Interviewer: The target is 4a-hydroxytetrahydrobiopterin dehydratase from Bacterioplanes sanyensis: MSDKLSDDAIQAALSTLPQWQQQMLQGVAALQKDFRFNDFASAMAFAQQVAKLADEHDHHPQLTITYGHVEVLWWSHDVNGISQRDVRLAELCEGL

The starting binder is a nanobody, numbered sequentially along its chain: QVQLQESGGGLVQAGSSLRLACAATGSDYIILIMGWYRQAPGKQRGMVAIIKRGGATEYADSVKGRFTISRDNAKNTVYLQMNSLKPEDTATYYCHARALPLDPGTVLSTDYWGQGTQVTVSS

The predicted pose of the binder on its target:
Amino acid sequence: MSDKLSDDAIQAALSTLPQWQQQMLQGVAALQKDFRFNDFASAMAFAQQVAKLADEHDHHPQLTITYGHVEVLWWSHDVNGISQRDVRLAELCEGL
Amino acid sequence: QVQLQESGGGLVQAGSSLRLACAATGSDYIILIMGWYRQAPGKQRGMVAIIKRGGATEYADSVKGRFTISRDNAKNTVYLQMNSLKPEDTATYYCHARALPLDPGTVLSTDYWGQGTQVTVSS
């Protein structure tokens, strides 16, 4: 069971997650990063890796895919904010 | 914990090649990123090359085209092939790993460092 993280816990997590930031998504805090690529095919391939990761953990992000760019947002609906699971998945994205 | 053991350093002439290896040991971790950093006397430690679990690589501009990072998944070992060595490549080379515990209750990754291996390139 994941708990909603405090502001201090979010800042501690962000210190280990380069180029991630906290972003408000319709009033709910999320972990956000923009991943950059040389073309659309490379962006799509990365997004597919994120999708596989999400399915393996039964927790899914918002993905926005444009030419050379994948925006990834992790948050947890059940706590209306950022939980430990969101941080773990953001960390796992750094290994893709 | 993850433990990193480097090998392959030495003294070589300019233009020569060396291959560094870094073996990662430990259980209950996912290694997200492995790589090599170097520190020359009077300089700050800087990234040389990294390889991500998913296969992506990144190199410092000063080594592009000369150095190649690779991974042997069966041995949990990362290699740095260093070709066309120059005196300015002289440094202590440190293996680095960023690892995430398998325990899902522990959500923060941790950086691990080897003790370093010396590479000296003479004219």
């Amino acid at each position: 069971m994941s708990d909603k993280l405090s502001d201090d816990a979010i800042q501690a997590a962000l210190s280990t997650l380069p180029q991630w930031q906290q972003q408000m998504l319709q009033g709910v805090a999320a972990l956000q990063k923009d991943f950059r690529f040389n073309d659309f095919a490379s962006a799509m391939a990365f997004a597919q890796q994120v999708a596989k990761l999400a399915d393996e953990h039964d927790h899914h992000p918002q993905l926005t895919i444009t030419y050379g760019h994948v925006e990834v947002l992790w948050w947890s609906h059940d706590v209306n904010g950022i939980s430990q699971r969101d941080v773990r998945l953001a960390e796992l994205c750094e290994g893709l | 914990q993850v433990q990193l053991q480097e090998s392959g350093g030495g003294l070589v002439q300019a233009g020569s090649s060396l291959r560094l290896a870094c073996a990662a040991t430990g259980s209950d971790y996912i290694i997200l990123i492995m790589g090599w950093y170097r520190q020359a006397p009077g300089k700050q430690r800087g990234m040389v090359a990294i390889i991500k679990r998913g296969g992506a690589t990144e190199y410092a501009d000063s080594v592009k085209g000369r150095f190649t990072i690779s991974r042997d998944n069966a041995k949990n070992t990362v290699y740095l092939q260093m070709n066309s060595l120059k005196p300015e490549d002289t440094a202590t080379y440190y293996c680095h790993a960023r690892a995430l515990p398998l325990d899902p209750g522990t959500v923060l990754s941790t950086d691990y460092w080897g003790q370093g291996t010396q590479v000296t390139v003479s004219s």

Where do they meet?

Designer: Mainly along the target's last helix. The binder's CDR3 loop lies over target Gln84 to Leu92 and reaches Ala13 and Thr16 on another helix, while CDR2 meets the target's final residues, Gly95 and Leu96. All structures and binding outcomes here are computed predictions, not measurements.

Interviewer: Take the binder's serine 109 to asparagine. Ser109 hydrogen-bonds to target Glu91 through both backbone and side chain. Is this mutant a poorer binder?

Designer: Yes, it is predicted to be poorer, and no reliable pose emerges. Asparagine can also hydrogen-bond, but may be too large here.

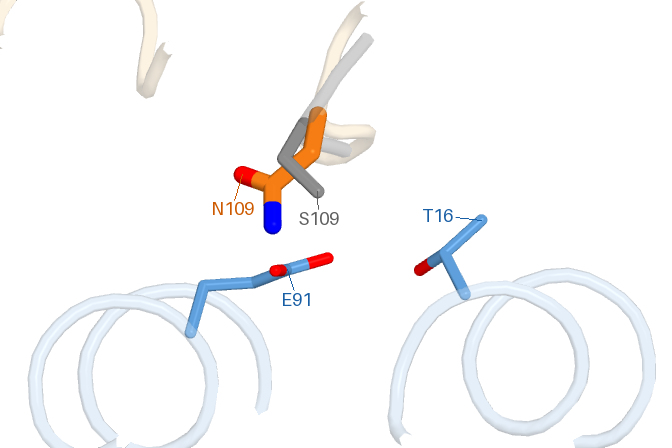
Serine 109 to asparagine, laid onto the earlier pose near target Thr16 and Glu91, with the old side chain gray, the new one orange and target residues blue. Here and below, any dashes link polar atoms that lie close in one sampled model; only those that persist from model to model count as bonds in the text.

Interviewer: Glycine 54, in CDR2, shares a backbone hydrogen bond with target Gly95. Does glycine 54 to arginine improve binding?

Designer: No, predicted binding stays about the same. Arg54 keeps that bond and rests against target Leu96, while binder Val107 loses contact with target Arg88. Gains and costs may cancel. The starting design remains the incumbent, the best so far.

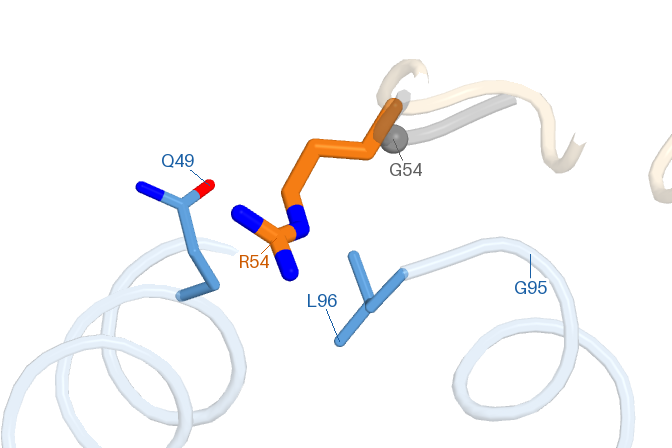
Glycine 54 to arginine, with target Gln49, Gly95 and Leu96.

Interviewer: In CDR3, Val107 sits against target Gln84, Val87 and Arg88, and Leu108 against target Ala13. Does valine 107 to glutamine with leucine 108 to valine cost us anything?

Designer: Yes, predicted binding falls, and the binder's placement becomes uncertain. One replacement adds polarity and the other shortens a side chain, so either could weaken hydrophobic packing.

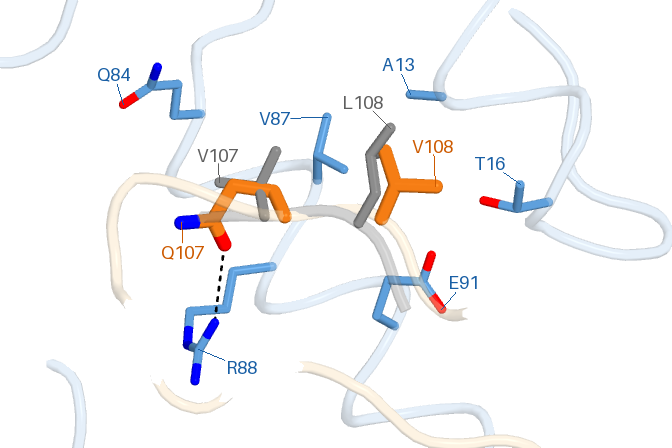
Valine 107 to glutamine and leucine 108 to valine, with target Ala13, Thr16, Gln84, Val87, Arg88 and Glu91.

Interviewer: Binder Arg98 hydrogen-bonds to the backbone of target Thr16. How does arginine 98 to leucine affect the bound state?

Designer: The modelled bound state is destabilised, with no dependable pose. Leucine's side chain cannot donate that bond, which probably matters.

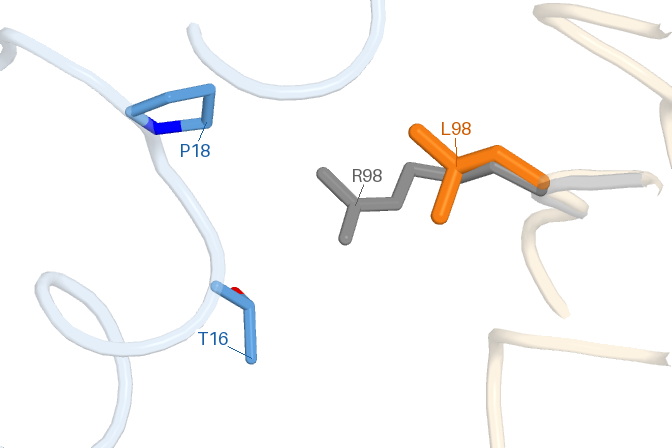
Arginine 98 to leucine, laid onto the earlier pose near target Thr16 and Pro18.

Interviewer: Now glycine 54 to lysine with leucine 100 to arginine. Gly54 bonds to target Gly95, and Leu100 nestles against target Arg88, Glu91 and Leu92. How does binding change?

Designer: It is predicted to erode, and the geometry is unresolved. I suspect position 100, where a positive charge would sit beside target Arg88, since 54 tolerates arginine. Neither replacement is tested alone, though.

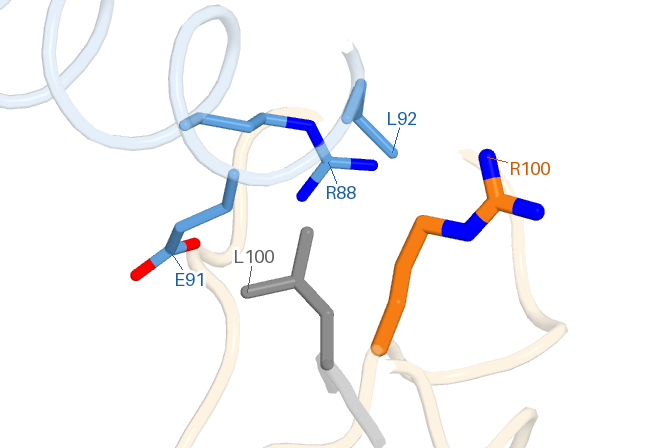
Leucine 100 to arginine, with target Arg88, Glu91 and Leu92.

Interviewer: Is glycine 54 to alanine, at that same backbone contact with target Gly95, likely to make the binder stickier?

Designer: Yes, it is predicted to be far stickier, and becomes the incumbent. Ala54 keeps the bond and touches target Leu96. Arginine does too, so contact alone cannot explain the gain. A methyl group may steady the loop without the cost of confining a long, charged side chain.

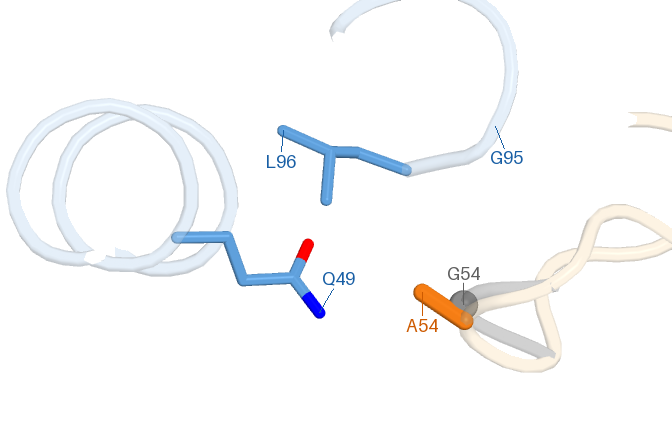
Glycine 54 to alanine, with target Gln49, Gly95 and Leu96.

Interviewer: Next, proline 104 to leucine with serine 109 to alanine. Pro104 grazes target Arg88, and Ser109 bonds to target Glu91. A poorer binder than the incumbent?

Designer: Yes, poorer in the prediction. Leu104 leans on Arg88 and Ala109 keeps only the backbone bond to Glu91, while binder Thr106 loses its backbone bond to Arg88. Removing proline may loosen the loop, but this pair cannot separate the causes.

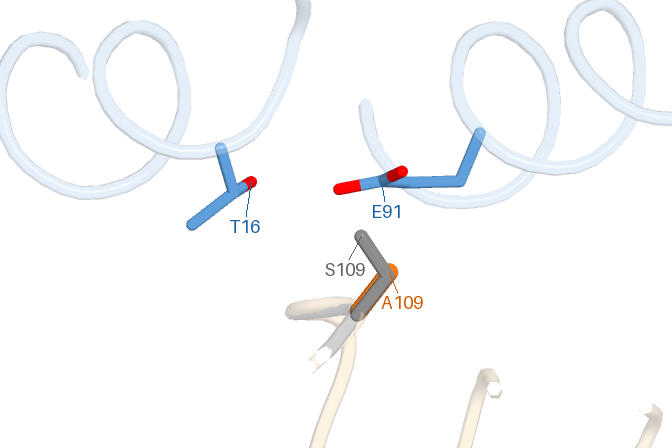
Serine 109 to alanine in the double mutant, with target Thr16 and Glu91.

Interviewer: Does serine 109 to alanine alone, removing the hydroxyl that bonds to target Glu91, help binding?

Designer: No, computed binding is about level, so the incumbent stays. Ala109 only brushes Glu91, suggesting the hydroxyl is dispensable. That points to Leu104, alone or in combination, for the previous loss.

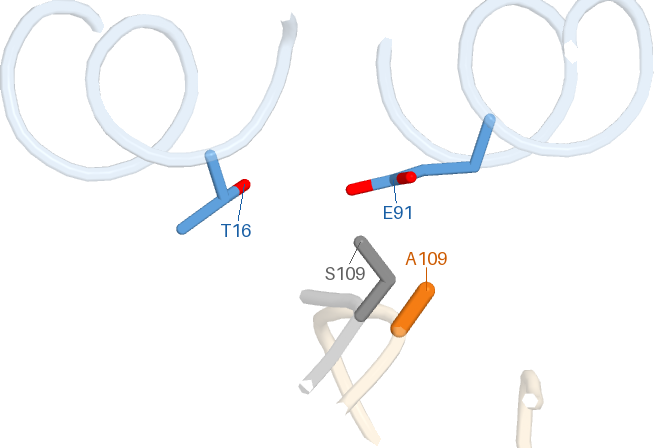
Serine 109 to alanine alone, with target Thr16 and Glu91.

Interviewer: Consider isoleucine 31 to leucine, arginine 53 to lysine, threonine 106 to isoleucine and serine 109 to alanine. Ile31 has no lasting target contact. Arg53 touches target Gly95 and bonds to it backbone to backbone, Thr106's backbone bonds to target Arg88, and Ser109 bonds to target Glu91. Any cost?

Designer: No, it gains predicted binding, and all four carry forward. Leu31 still makes no steady contact, and the other three keep their backbone bonds. With nothing new at these positions, the contacts don't explain the gain, and no single replacement earns the credit.

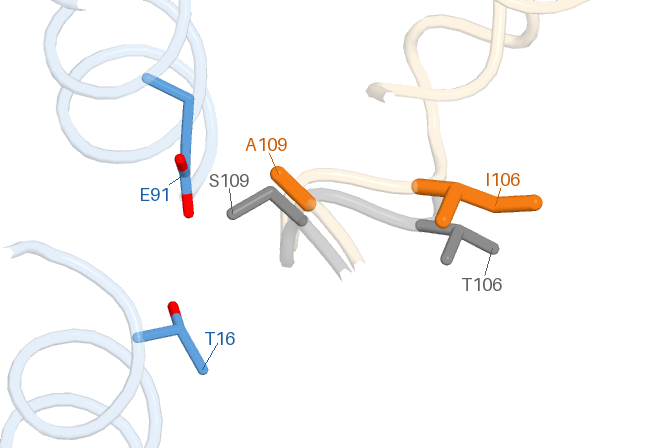
Serine 109 to alanine and threonine 106 to isoleucine, with target Thr16 and Glu91.

Interviewer: The incumbent's Ala109 bonds to target Glu91 through its backbone. What does alanine 109 to asparagine do to the bound state?

Designer: It is strongly destabilised in the model. Asn109 hydrogen-bonds to Glu91 and the target's Thr16 backbone, but binder Ile33 and Lys52 lose contact with target Glu94, and Val107 with target Arg88. Asparagine has now lost against both serine and alanine, suggesting its bulk displaces neighbouring contacts.

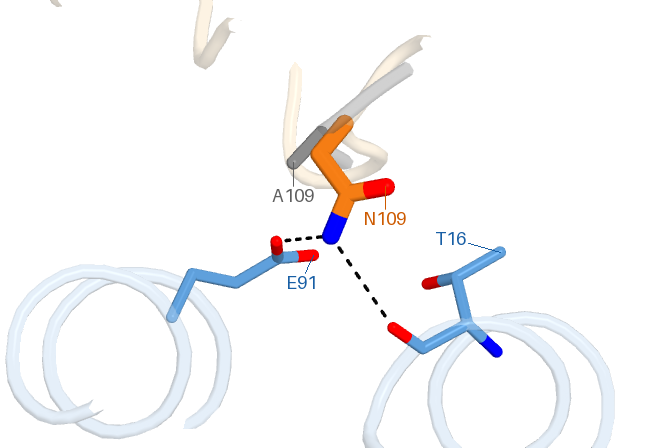
Alanine 109 to asparagine, with target Thr16 and Glu91.

Interviewer: How does valine 107 to tyrosine change binding? The valine lies against target Gln84, Val87 and Arg88.

Designer: It boosts predicted binding, giving a new incumbent. Tyr107 keeps those partners and reaches target Leu5, although binder Pro104 eases off Arg88. The ring probably covers hydrophobic surface that valine cannot reach.

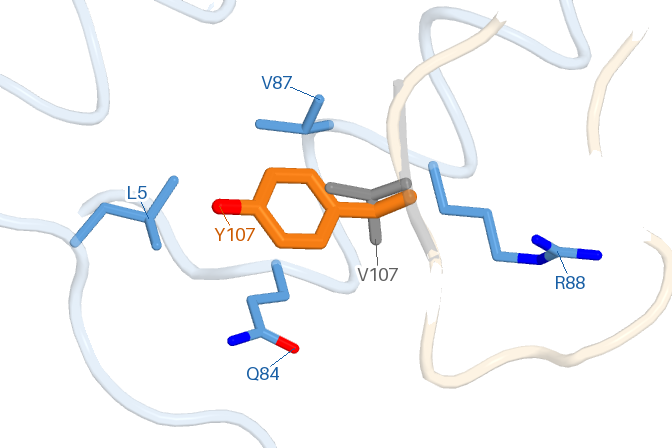
Valine 107 to tyrosine, with target Leu5, Gln84, Val87 and Arg88.

Interviewer: Try leucine 32 to arginine, arginine 98 to glutamine, glycine 105 to glutamate and tyrosine 107 to tryptophan. Leu32, in CDR1, touches target Glu91, Leu92 and Gly95. Arg98 bonds to target Thr16 and now forms a salt bridge with Glu91. Gly105 skims target Gln84, and Tyr107 covers the patch around target Val87. Stickier?

Designer: No, it is expected to be far less sticky, with no trustworthy pose. Losing the charge at 98, putting one in a packing position at 32, or crowding CDR3 could each contribute.

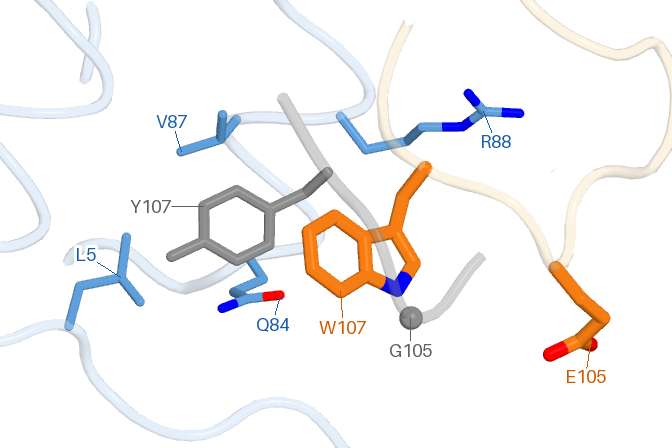
Tyrosine 107 to tryptophan and glycine 105 to glutamate, with target Leu5, Gln84, Val87 and Arg88.

Interviewer: And leucine 32 to phenylalanine, leucine 100 to isoleucine, proline 104 to leucine and tyrosine 107 to lysine? Both leucines touch target Glu91 and Leu92, Pro104 grazes target Arg88, and Tyr107 spans target Leu5 to Arg88. A poorer binder?

Designer: Yes, far poorer by prediction, and it has no settled placement. Several packing surfaces change shape at once, and Lys107 would bring positive charge near Arg88. The blame cannot be apportioned.

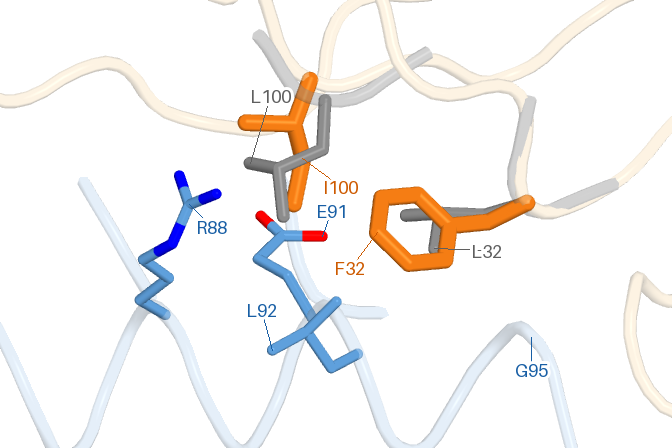
Leucine 32 to phenylalanine and leucine 100 to isoleucine, laid onto the earlier pose near target Arg88, Glu91, Leu92 and Gly95.

Interviewer: Does alanine 56 to arginine with arginine 98 to lysine improve binding? Ala56, in CDR2, just brushes target Leu96, and Arg98 links target Thr16 and Glu91.

Designer: Yes, predicted binding goes up, and both join the incumbent. Arg56 lies against target Phe37 and hydrogen-bonds to Leu96's backbone. Lys98 keeps both links and adds contact with target Glu94, while binder Lys52 gives up its packing and salt bridge there. Either replacement could be responsible: one extends the interface, and the other preserves a positive charge beside the glutamates.

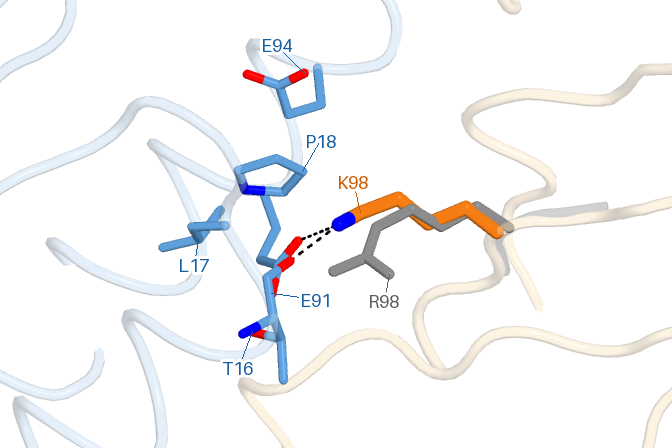
Arginine 98 to lysine, with target Thr16, Leu17, Pro18, Glu91 and Glu94.

Interviewer: Binder Leu32 rests on target Glu91, Leu92 and Gly95. Does leucine 32 to histidine cost anything?

Designer: Yes, some predicted binding is lost. His32 hydrogen-bonds to Glu91 and touches target Glu94, but leaves Leu92. Binder Lys52 regains its salt bridge to Glu94 and Arg56 reaches target Phe46, while Lys53 stops packing against Gly95 and Ala109 loses its backbone bond to Glu91. The added polar contacts apparently don't repay the lost hydrophobic fit.

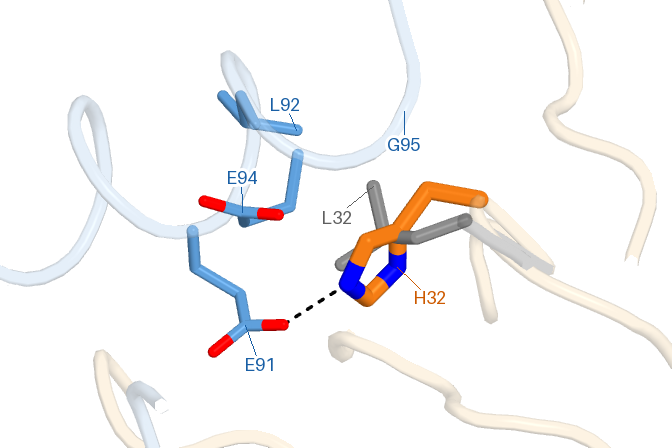
Leucine 32 to histidine, with target Glu91, Leu92, Glu94 and Gly95.

Interviewer: Take isoleucine 30 to glutamine, isoleucine 33 to tyrosine, proline 101 to serine and leucine 108 to proline. Ile30 skims target Arg88 and Leu92, Ile33 touches target Glu94, Pro101's backbone bonds to Arg88, and Leu108 sits on target Ala13. How does the bound state respond?

Designer: It is predicted to be greatly destabilised. Gln30 skims only Leu92, Tyr33 stays on Glu94, and Pro108 shifts to target Thr16. Binder residues 101 to 103 all lose their backbone bonds to Arg88, and Lys98 loses its salt bridge to Glu91, though Lys52 gains one to Glu94. Removing one proline and adding another plausibly reshapes CDR3, but neither is isolated.

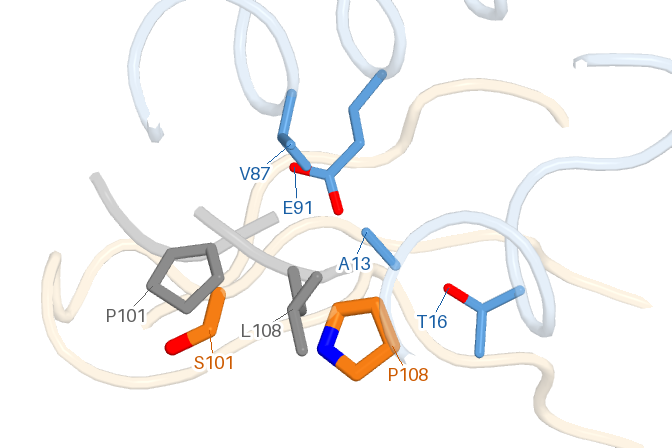
Leucine 108 to proline and proline 101 to serine, with target Ala13, Thr16, Val87 and Glu91.

Interviewer: Which design is best overall?

Designer: The one carrying Leu31, Lys53, Ala54, Arg56, Lys98, Ile106, Tyr107 and Ala109. It is predicted to bind far better than the start, with a confidently modelled interface. Its sequence is: QVQLQESGGGLVQAGSSLRLACAATGSDYILLIMGWYRQAPGKQRGMVAIIKKAGRTEYADSVKGRFTISRDNAKNTVYLQMNSLKPEDTATYYCHAKALPLDPGIYLATDYWGQGTQVTVSS

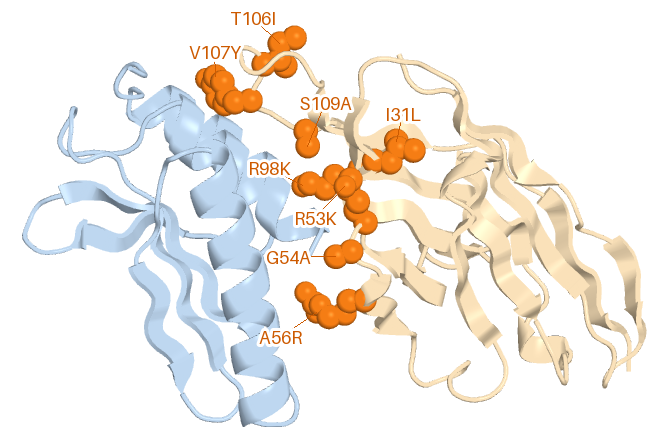
The final complex, with the target pale blue, the binder pale orange and side chains that differ from the start as orange spheres.

Interviewer: So what does this target want from a binder?

Designer: The predictions favor a CDR3 whose backbone grips target Arg88 through positions 101 to 103 and 106, with its prolines retained. They favor binder leucines at 32 and 100 against target Leu92, Leu108 on target Ala13, and tyrosine at 107 reaching target Leu5 and Val87. Position 98 suits a positive side chain linking target Thr16 and Glu91. In CDR2, they favor backbone bonds from 53 and 54 to target Gly95, a small alanine at 54, and possibly arginine at 56 against target Phe37.

They disfavor asparagine at 109, where small serine or alanine fits, along with leucine at 98 and histidine at 32. Less certainly, since those replacements come in groups, they disfavor polar or charged side chains at 100 and 107 and moving CDR3's prolines. An extra hydrogen bond appears to be a poor trade when it disturbs the surrounding fit.